# An antibody Fv against a bacterial Mrr-like N-terminal domain

The surface covered by this antibody was largely helical, with exposed aromatic side chains set among polar and charged ones and loops along its border. It belonged to a bacterial protein annotated as a restriction system protein with an Mrr-like N-terminal domain.

Target sequence: MATKGDLVDWVVEALKAAGGAGTLLYVAKYIWEHHEKELRSTDLFYTWQYDMRWAATELRKRGTMVPAETDRRGKWTLK

Starting Fv sequences: VH: QVQLVQSGAEVKKPGASVKVSCKAFGYTFLDYIMHWVRQAPGQGLEWVGWIITVPGTTNYAQKFQGRVTMTRDTSISTAYMELSRLRSDDTAVYYCARLYGPPLGLDIWGQGTMVTVSS VL: DIQMTQSPSSVSASVGDRVTIACRASESIDDDLNWYQQRPGKAPQLLIYAADNLHSGVPSRFSGSGSGTDFTLTINSLQPEDFATYYCQQESYRSSTFGGGTKLEIK

Predicted starting complex, target first:
């Protein structure tokens, strides 16, 4: 069963597919296109876009993504 | 500059509805979640809910379920909060405030909209 | 529902004092806790996010600590502009709850 923790992995997946950086919209579209069935099967269907942003913050805390204050470029970016 | 500009003060009778607007300037509206927070005179802050600007998904505090509706118009970077069946204890300043993503906090707030409900 | 309890509800202090404000969550919220300052007649302003991260432009005399259920805001060497009301806010569980506030008054 998909949980909000899976969004941590899916954000990384989306960013890797984009060569290490992508816009929030790109990440959202990627996750929907690749994980729609999982999203539809749980309460994530109603919350996943909030949880996606939470997952990005988690990745920043871990040092997997660059800090939020670099969002002048408008891209979520893997370190 | 980055700012949120809210609609003007409202005076309403009990049973009426109010719709407050919040226009965003100087940043990419679609990247942020918009929160609404109210503060009754002399009281603390009370969370009303949030809206994710794309695709428009909402979450409301339990006490407002069934009375509040949050919407947005992405073409004019504007969020809205409508509260129905107003009563005197809805008298408060209503703030919009943006969130990039939890738990980064509400970094920019609107100036507040006073809504007075009096009979 | 997560309840956020702030203490004290008010505190009197002098310029130059060190003040500590506490916030307790009714269940664990990890480090998903933010602090705001509100001056009279003004909108709140973000001070600290994620328990201990200073928001851009906030003076270094402000600091936060804690995780789980117990959190602290500390103001070292109070300045005249620091006399305001302070709120904690949880951002866990896809919702938000504010503490009741702590009013910091000049002695």
């Amino acid at each position: 069963m998909a949980t909000k923790g899976d969004l941590v992995d899916w954000v990384v997946e989306a960013l890797k597919a984009a060569g290490g950086a992508g816009t929030l919209l790109y990440v959202a579209k990627y996750i929907w296109e690749h994980h729609e069935k999982e999203l539809r099967s749980t309460d994530l269907f109603y919350t996943w876009q909030y949880d996606m942003r939470w997952a990005a913050t988690e990745l920043r805390k871990r040092g997997t993504m660059v800090p939020a204050e670099t969002d002048r470029r408008g891209k979520w970016t893997l370190k | 500059q980055v700012q949120l500009v809210q609609s003007g003060a409202e005076v309403k009778k009990p049973g009426a509805s109010v719709k407050v607007s919040c226009k965003a300037f100087g940043y990419t509206f679609l990247d942020y979640i918009m929160h609404w927070v109210r503060q009754a005179p002399g009281q603390g802050l009370e969370w009303v809910g949030w809206i994710i600007t794309v695709p428009g998904t909402t979450n409301y505090a339990q006490k407002f379920q069934g009375r509040v509706t949050m919407t947005r118009d992405t073409s004019i970077s504007t969020a809205y909060m409508e509260l129905s069946r107003l009563r005197s204890d809805d008298t408060a300043v209503y703030y919009c405030a943006r969130l990039y993503g939890p738990p980064l906090g509400l970094d920019i707030w609107g100036q507040g909209t006073m809504v007075t409900v009096s009979s | 529902d997560i309840q956020m309890t702030q203490s004290p509800s008010s505190v009197s202090a002098s310029v130059g004092d060190r003040v500590t404000i506490a916030c307790r969550a009714s269940e664990s919220i990890d480090d998903d806790l933010n602090w705001y300052q509100q001056r009279p007649g003004k909108a709140p302003q973000l001070l600290i996010y994620a328990a201990d991260n200073l928001h851009s432009g906030v003076p270094s005399r402000f600091s936060g600590s804690g995780s789980g259920t117990d959190f602290t805001l500390t103001i070292n060497s109070l300045q005249p502009e620091d006399f305001a009301t302070y709120y904690c806010q949880q951002e866990s569980y896809r919702s938000s709850t504010f503490g009741g506030g702590t009013k910091l008054e000049i002695k």

All structures here were predicted, and every effect on binding was a computational judgment of the modelled interface, not a measurement. Binder residues carry H: for the heavy chain or L: for the light chain, while target residues have no prefix. Numbering runs sequentially along each chain and follows no antibody scheme.

In the starting model, H:Ile33, H:Trp50 and H:Ile52 gathered around target Tyr50, and H:Pro55 rested on Gln49. From CDR-H3, H:Pro102 lay against Tyr50, Arg53 and Trp54, while H:Tyr100 met Ala68 and hydrogen-bonded to Trp76. Salt bridges joined L:Asp31 to Lys61 and L:Arg94 to Asp51. Each mutant was built on, and compared with, the best design so far, called the current lead.

## H:P55G

Checked in silico, H:P55G looked like a large downgrade. In CDR-H2, H:Pro55 had packed against Gln49, but with glycine there the Fv could not be placed reliably on the target. Proline restricts the backbone, whereas glycine frees it and offers no side chain, so the mutation may have cost both loop shape and a contact. The starting design remained the current lead.

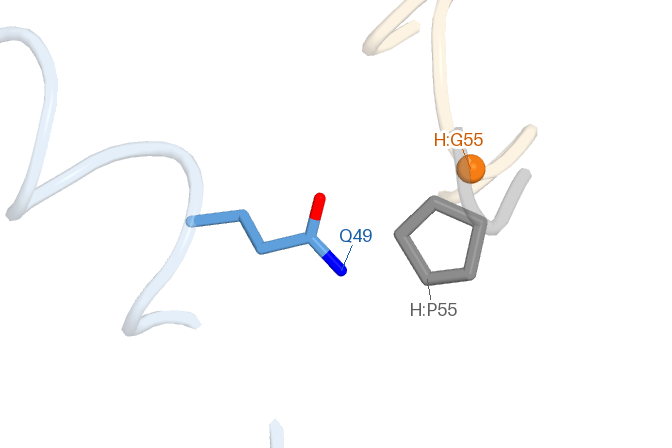
H:P55G beside target Gln49, with the old side chain gray, the new one orange and target residues blue, as in all the close-ups. In every panel, a dashed line is a polar contact in that particular model; the description keeps to bonds found in a majority of the models.

## H:D31E and H:G101E

The computed verdict on H:D31E with H:G101E was greatly improved binding. In CDR-H1, H:Asp31 had only grazed Leu24 and Arg53. Glutamate, longer by a methylene, packed against Leu24 and Leu25 and hydrogen-bonded to their backbone, while its own backbone bonded to Arg53. In CDR-H3, H:Gly101 had scarcely met the target, but H:Glu101 lay against Arg53, hydrogen-bonded to Thr57 and Trp76, and formed a salt bridge with Arg60.

Next door, H:Tyr100 traded its Ala68 contact and Trp76 hydrogen bond for packing on Leu24 and Gly74 and a backbone bond to Arg53. Both glutamates apparently reached polar partners that the smaller residues could not, although their shares of the gain could not be separated. Both were carried forward.

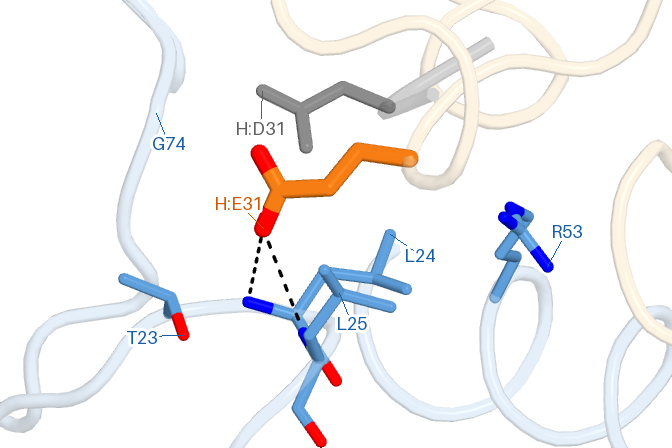
H:D31E with target Thr23, Leu24, Leu25, Arg53 and Gly74.

## H:V54F

When introduced into the current lead, H:V54F had essentially no effect on predicted binding. Valine at this CDR-H2 position had brushed Gln49, and phenylalanine hydrogen-bonded to that residue through its backbone. The ring itself found no steady partner, which may explain why the added bulk brought nothing. The mutation was not kept.

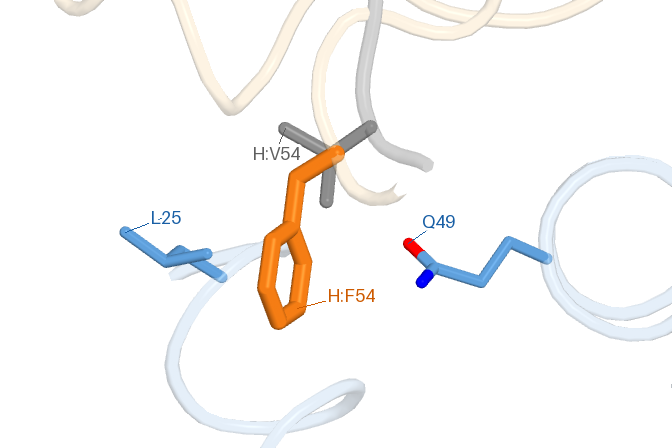
H:V54F with target Leu25 and Gln49.

## H:W50S

The H:W50S mutant showed far poorer predicted binding. The indole of H:Trp50, in CDR-H2, had packed against target Tyr50, and the serine mutant gave no dependable model of the complex. A small hydroxyl-bearing side chain probably could not replace the broad surface that had helped enclose the tyrosine. Tryptophan stayed.

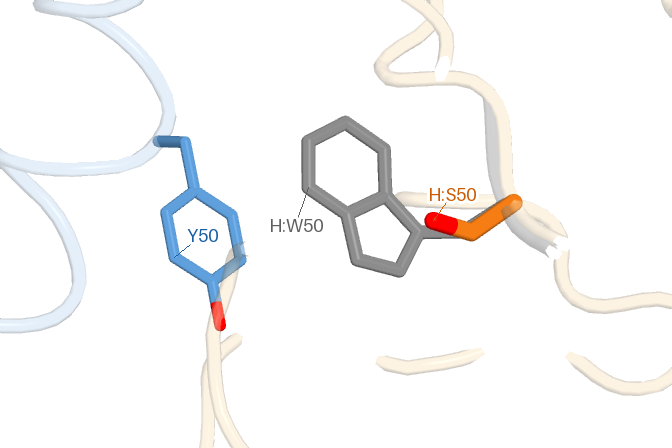
H:W50S, laid onto the earlier design's pose, with target Tyr50.

## H:E101H

Against the current lead, H:E101H was predicted to lose heavily on binding. Glutamate had linked CDR-H3 to Arg53, Thr57, Arg60 and Trp76, while histidine left the binding mode uncertain. Bulkier and mostly neutral, histidine is a poor stand-in for a carboxylate near arginines. The result suggested that this site needed the charge and shape of glutamate, which was retained.

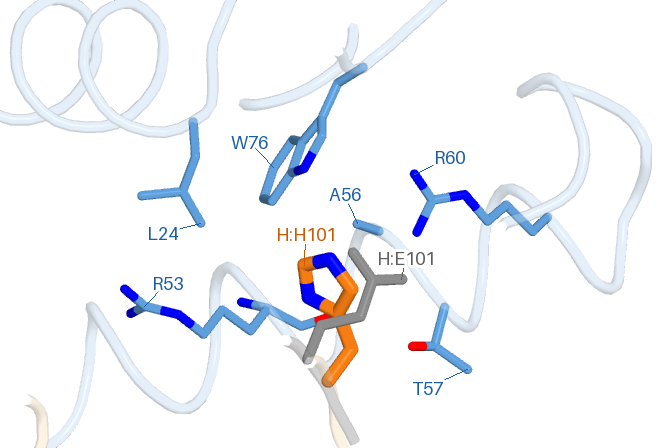
H:E101H with target Leu24, Arg53, Ala56, Thr57, Arg60 and Trp76.

## L:R94E

In silico, L:R94E looked like a wash. In CDR-L3, L:Arg94 had formed a salt bridge with Asp51, hydrogen-bonded to Thr47 and packed against Thr47 and Tyr50. Glutamate held no lasting contact, and H:Glu101 also lost its bond to Thr57. However, the backbones of L:Ser92 and L:Tyr93 gained hydrogen bonds to Tyr50. Either these compensated, or the original salt bridge had been worth little. The mutation was set aside.

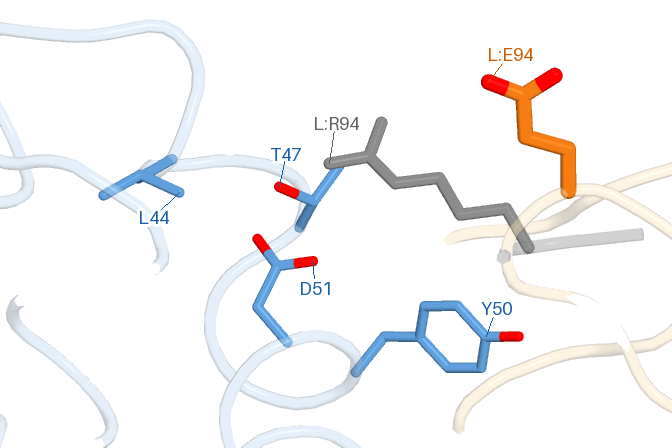
L:R94E with target Leu44, Thr47, Tyr50 and Asp51.

## H:Y32W and H:P102F

For H:Y32W with H:P102F, the computed verdict was sharply reduced binding. H:Tyr32 in CDR-H1 had only skimmed Arg53 and Arg73, but H:Pro102 had nestled against Tyr50, Arg53 and Trp54, its backbone bonded to Thr57. No credible placement emerged for the mutant. Replacing a compact, central proline with a large ring was a plausible cause, though the tryptophan could also have contributed. Neither mutation was kept.

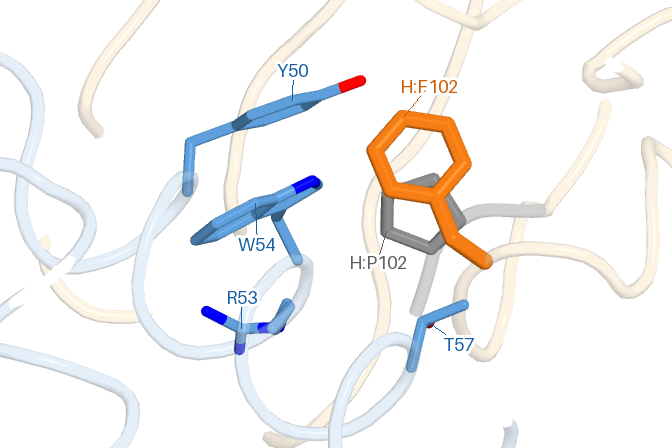
H:P102F with target Tyr50, Arg53, Trp54 and Thr57.

## L:Y49L

Introducing L:Y49L left predicted binding about where it was. This framework tyrosine had made only glancing contact with Ala68, and leucine made no steady contact. Elsewhere, L:Asp32 came off Trp54, and L:Arg94 lost its Thr47 packing and Asp51 salt bridge, again suggesting that the bridge was dispensable. The current lead kept its tyrosine.

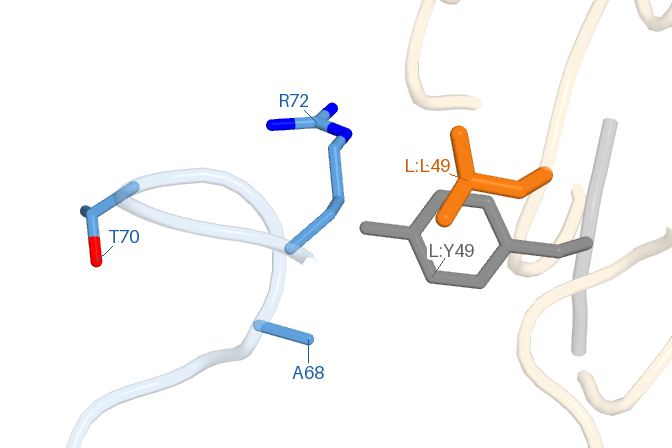
L:Y49L with target Ala68, Thr70 and Arg72.

## H:Y100W

The H:Y100W mutant showed better predicted binding. H:Tyr100 had packed against Leu24 and the loop residues Arg73, Gly74 and Trp76. Tryptophan preserved those contacts and the backbone bond to Arg53, and extended the packing to Lys75. Beside it, H:Glu101 gained contact with Ala56 and a hydrogen bond to the Thr57 backbone. The larger indole probably filled the space between helix and loop more completely. This mutant became the current lead.

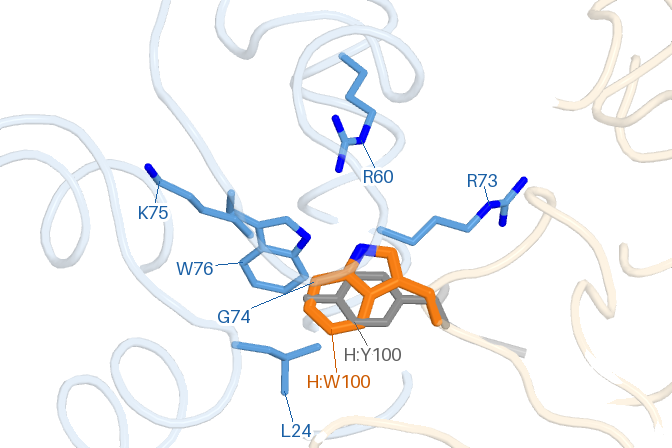
H:Y100W with target Leu24, Arg60, Arg73, Gly74, Lys75 and Trp76.

## H:E31D and H:W100R

Set against the current lead, H:E31D with H:W100R lost by a wide margin on modelled binding. The return to aspartate gave up hydrogen bonds to Thr23 and the Leu24 and Leu25 backbone, leaving only faint contact. H:Arg100 found a salt bridge with Asp71 and a bond to the Ala68 backbone, but it forfeited the indole's packing and brought positive charge close to Arg60. Shorter reach, lost packing and repulsion could each have played a part. Both mutations were dropped.

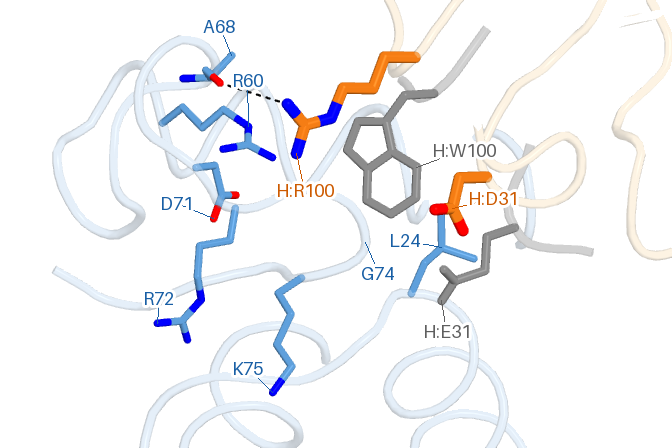
H:W100R and H:E31D with target Leu24, Arg60, Ala68, Asp71, Arg72, Gly74 and Lys75.

## H:L30F

On computational inspection, H:L30F looked like a downgrade. Leucine and phenylalanine both packed against Leu25 from this CDR-H1 position, so the differences lay elsewhere. H:Glu31 lost its Thr23 bond and Leu25 packing, and H:Trp100 lost its backbone bond to Arg53, although L:Arg94 gained one to Tyr50. The rigid ring may have nudged the neighbouring glutamate out of place. Leucine was retained.

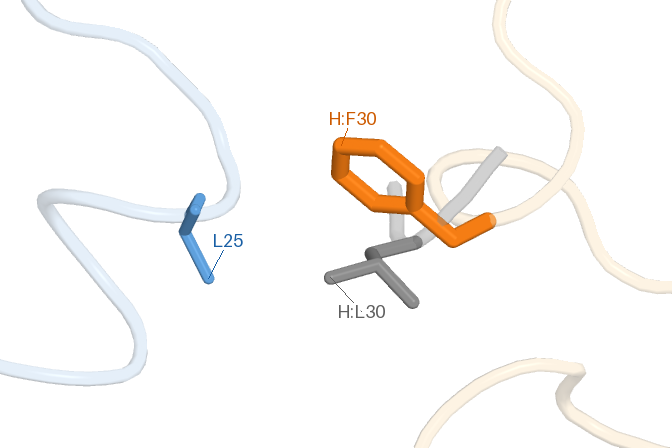
H:L30F with target Leu25.

## H:P55K and H:W100Q

The verdict on H:P55K with H:W100Q was much weaker predicted binding. Lysine still packed against Gln49, as proline had, but glutamine abandoned the tryptophan's contacts and merely brushed Arg53 and Arg60. The Fv shifted on the target, H:Leu30 left Leu25, and H:Glu31 lost its bonds to Thr23 and the Leu24 backbone. The contacts pointed toward the missing indole, but a cost from replacing proline could not be excluded. Neither mutation went forward.

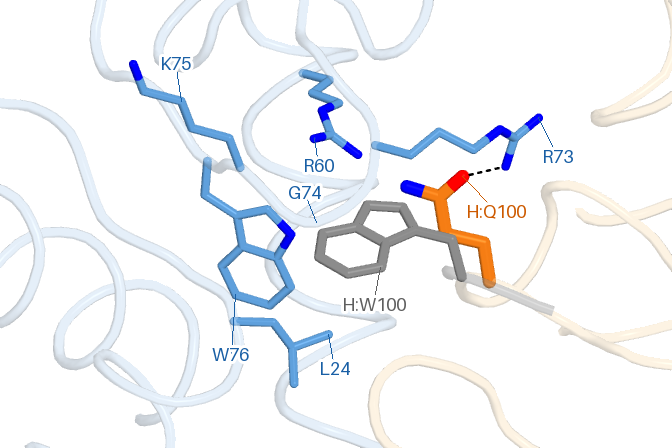
H:W100Q with target Leu24, Arg60, Arg73, Gly74, Lys75 and Trp76.

## H:W100L

When introduced alone, H:W100L impaired predicted binding. Where tryptophan had spanned Leu24 and the loop from Arg73 to Trp76, leucine only grazed Arg53. H:Glu31 also lost its bonds to Thr23 and the Leu24 and Leu25 backbone. Hydrophobicity alone therefore seemed insufficient, and a broad aromatic face may have both filled the site and steadied CDR-H1. Tryptophan stayed.

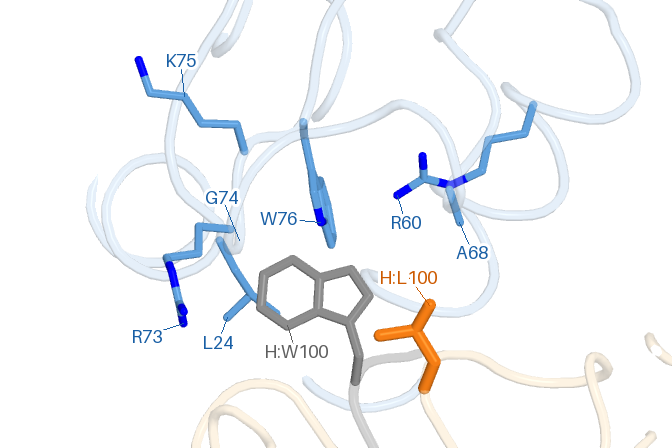
H:W100L with target Leu24, Arg60, Ala68, Arg73, Gly74, Lys75 and Trp76.

## H:E101Y and L:E91F

The mutant carrying H:E101Y and L:E91F showed far poorer computed binding. H:Glu101 had held its polar network with Thr57, Arg60 and Trp76, whereas L:Glu91 in CDR-L3 had hardly reached Trp54. With both made aromatic, the complex could not be modelled with confidence. Loss of the heavy-chain carboxylate would fit the earlier histidine result, but the light-chain mutation was never tested alone. Both were discarded.

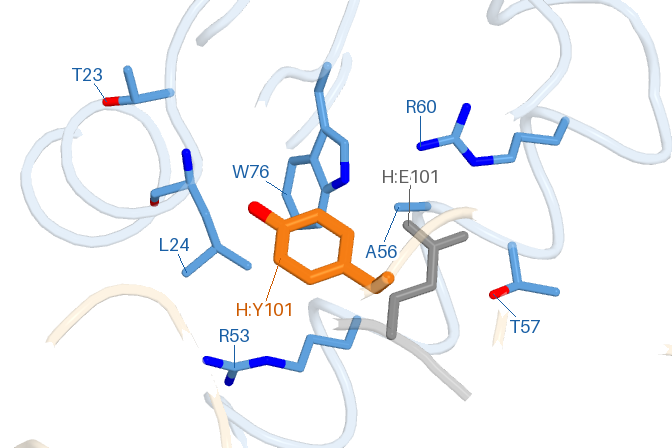
H:E101Y, laid onto the earlier design's pose, with target Thr23, Leu24, Arg53, Ala56, Thr57, Arg60 and Trp76.

## H:T57E

Against the current lead, H:T57E was a likely winner on predicted binding. In CDR-H2, H:Thr57 had lightly touched Tyr46, and glutamate made similarly faint contact with Tyr46, Thr47 and Tyr50. Its own contacts did not explain the gain. Elsewhere, L:Tyr93 settled against Tyr50 and Trp54 and hydrogen-bonded to Asp51, while H:Pro102 came off Arg53, and H:Pro103 and L:Asp32 came off Trp54. The benefit may thus have been indirect. The mutation was carried forward.

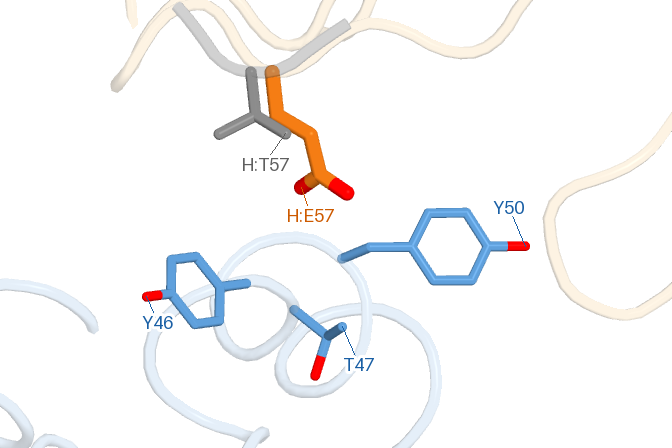
H:T57E with target Tyr46, Thr47 and Tyr50.

## The resulting design

The best design overall combined H:D31E, H:T57E, H:Y100W and H:G101E with an unchanged light chain. It was predicted to bind far better than the starting Fv, and its interface was modelled with confidence.

Final Fv sequences: VH: QVQLVQSGAEVKKPGASVKVSCKAFGYTFLEYIMHWVRQAPGQGLEWVGWIITVPGETNYAQKFQGRVTMTRDTSISTAYMELSRLRSDDTAVYYCARLWEPPLGLDIWGQGTMVTVSS VL: DIQMTQSPSSVSASVGDRVTIACRASESIDDDLNWYQQRPGKAPQLLIYAADNLHSGVPSRFSGSGSGTDFTLTINSLQPEDFATYYCQQESYRSSTFGGGTKLEIK

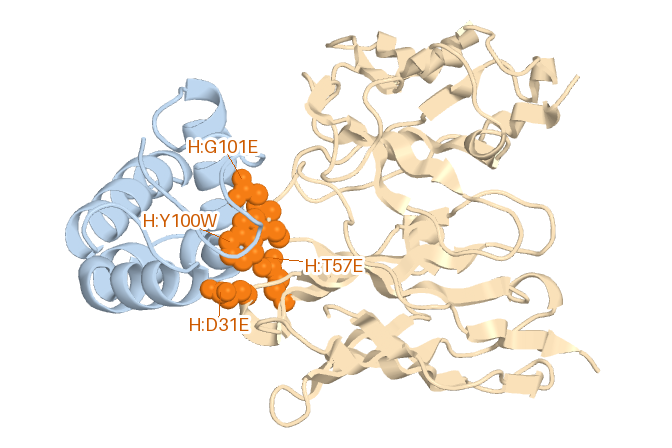
The whole final complex, with the target pale blue, the binder pale orange and the side chains that differ from the start as orange spheres.

## What this target wanted from a binder

The predictions favored a large aromatic residue flanked by glutamates. At H:100, tryptophan did best, covering Leu24 and the loop from Arg73 to Trp76. H:Glu101 supplied a carboxylate for Arg60, Thr57 and Trp76, and H:Glu31 had the length to reach the Leu24 and Leu25 backbone, though its contribution was never isolated. Around target Gln49 and Tyr50, the models favored keeping the broad ring of H:Trp50 and the rigid H:Pro55, and probably H:Pro102 as well. Glutamate was also preferred at H:57, for reasons that remained unclear.

The predictions argued against serine at H:50, glycine at H:55, phenylalanine at H:30, non-aromatic residues at H:100 and loss of the acid at H:101. By contrast, H:54, L:49 and L:94 each tolerated the one substitution tried, even a charge reversal that broke a salt bridge. What the models rewarded most consistently was aromatic packing beside a well-placed carboxylate in CDR-H3.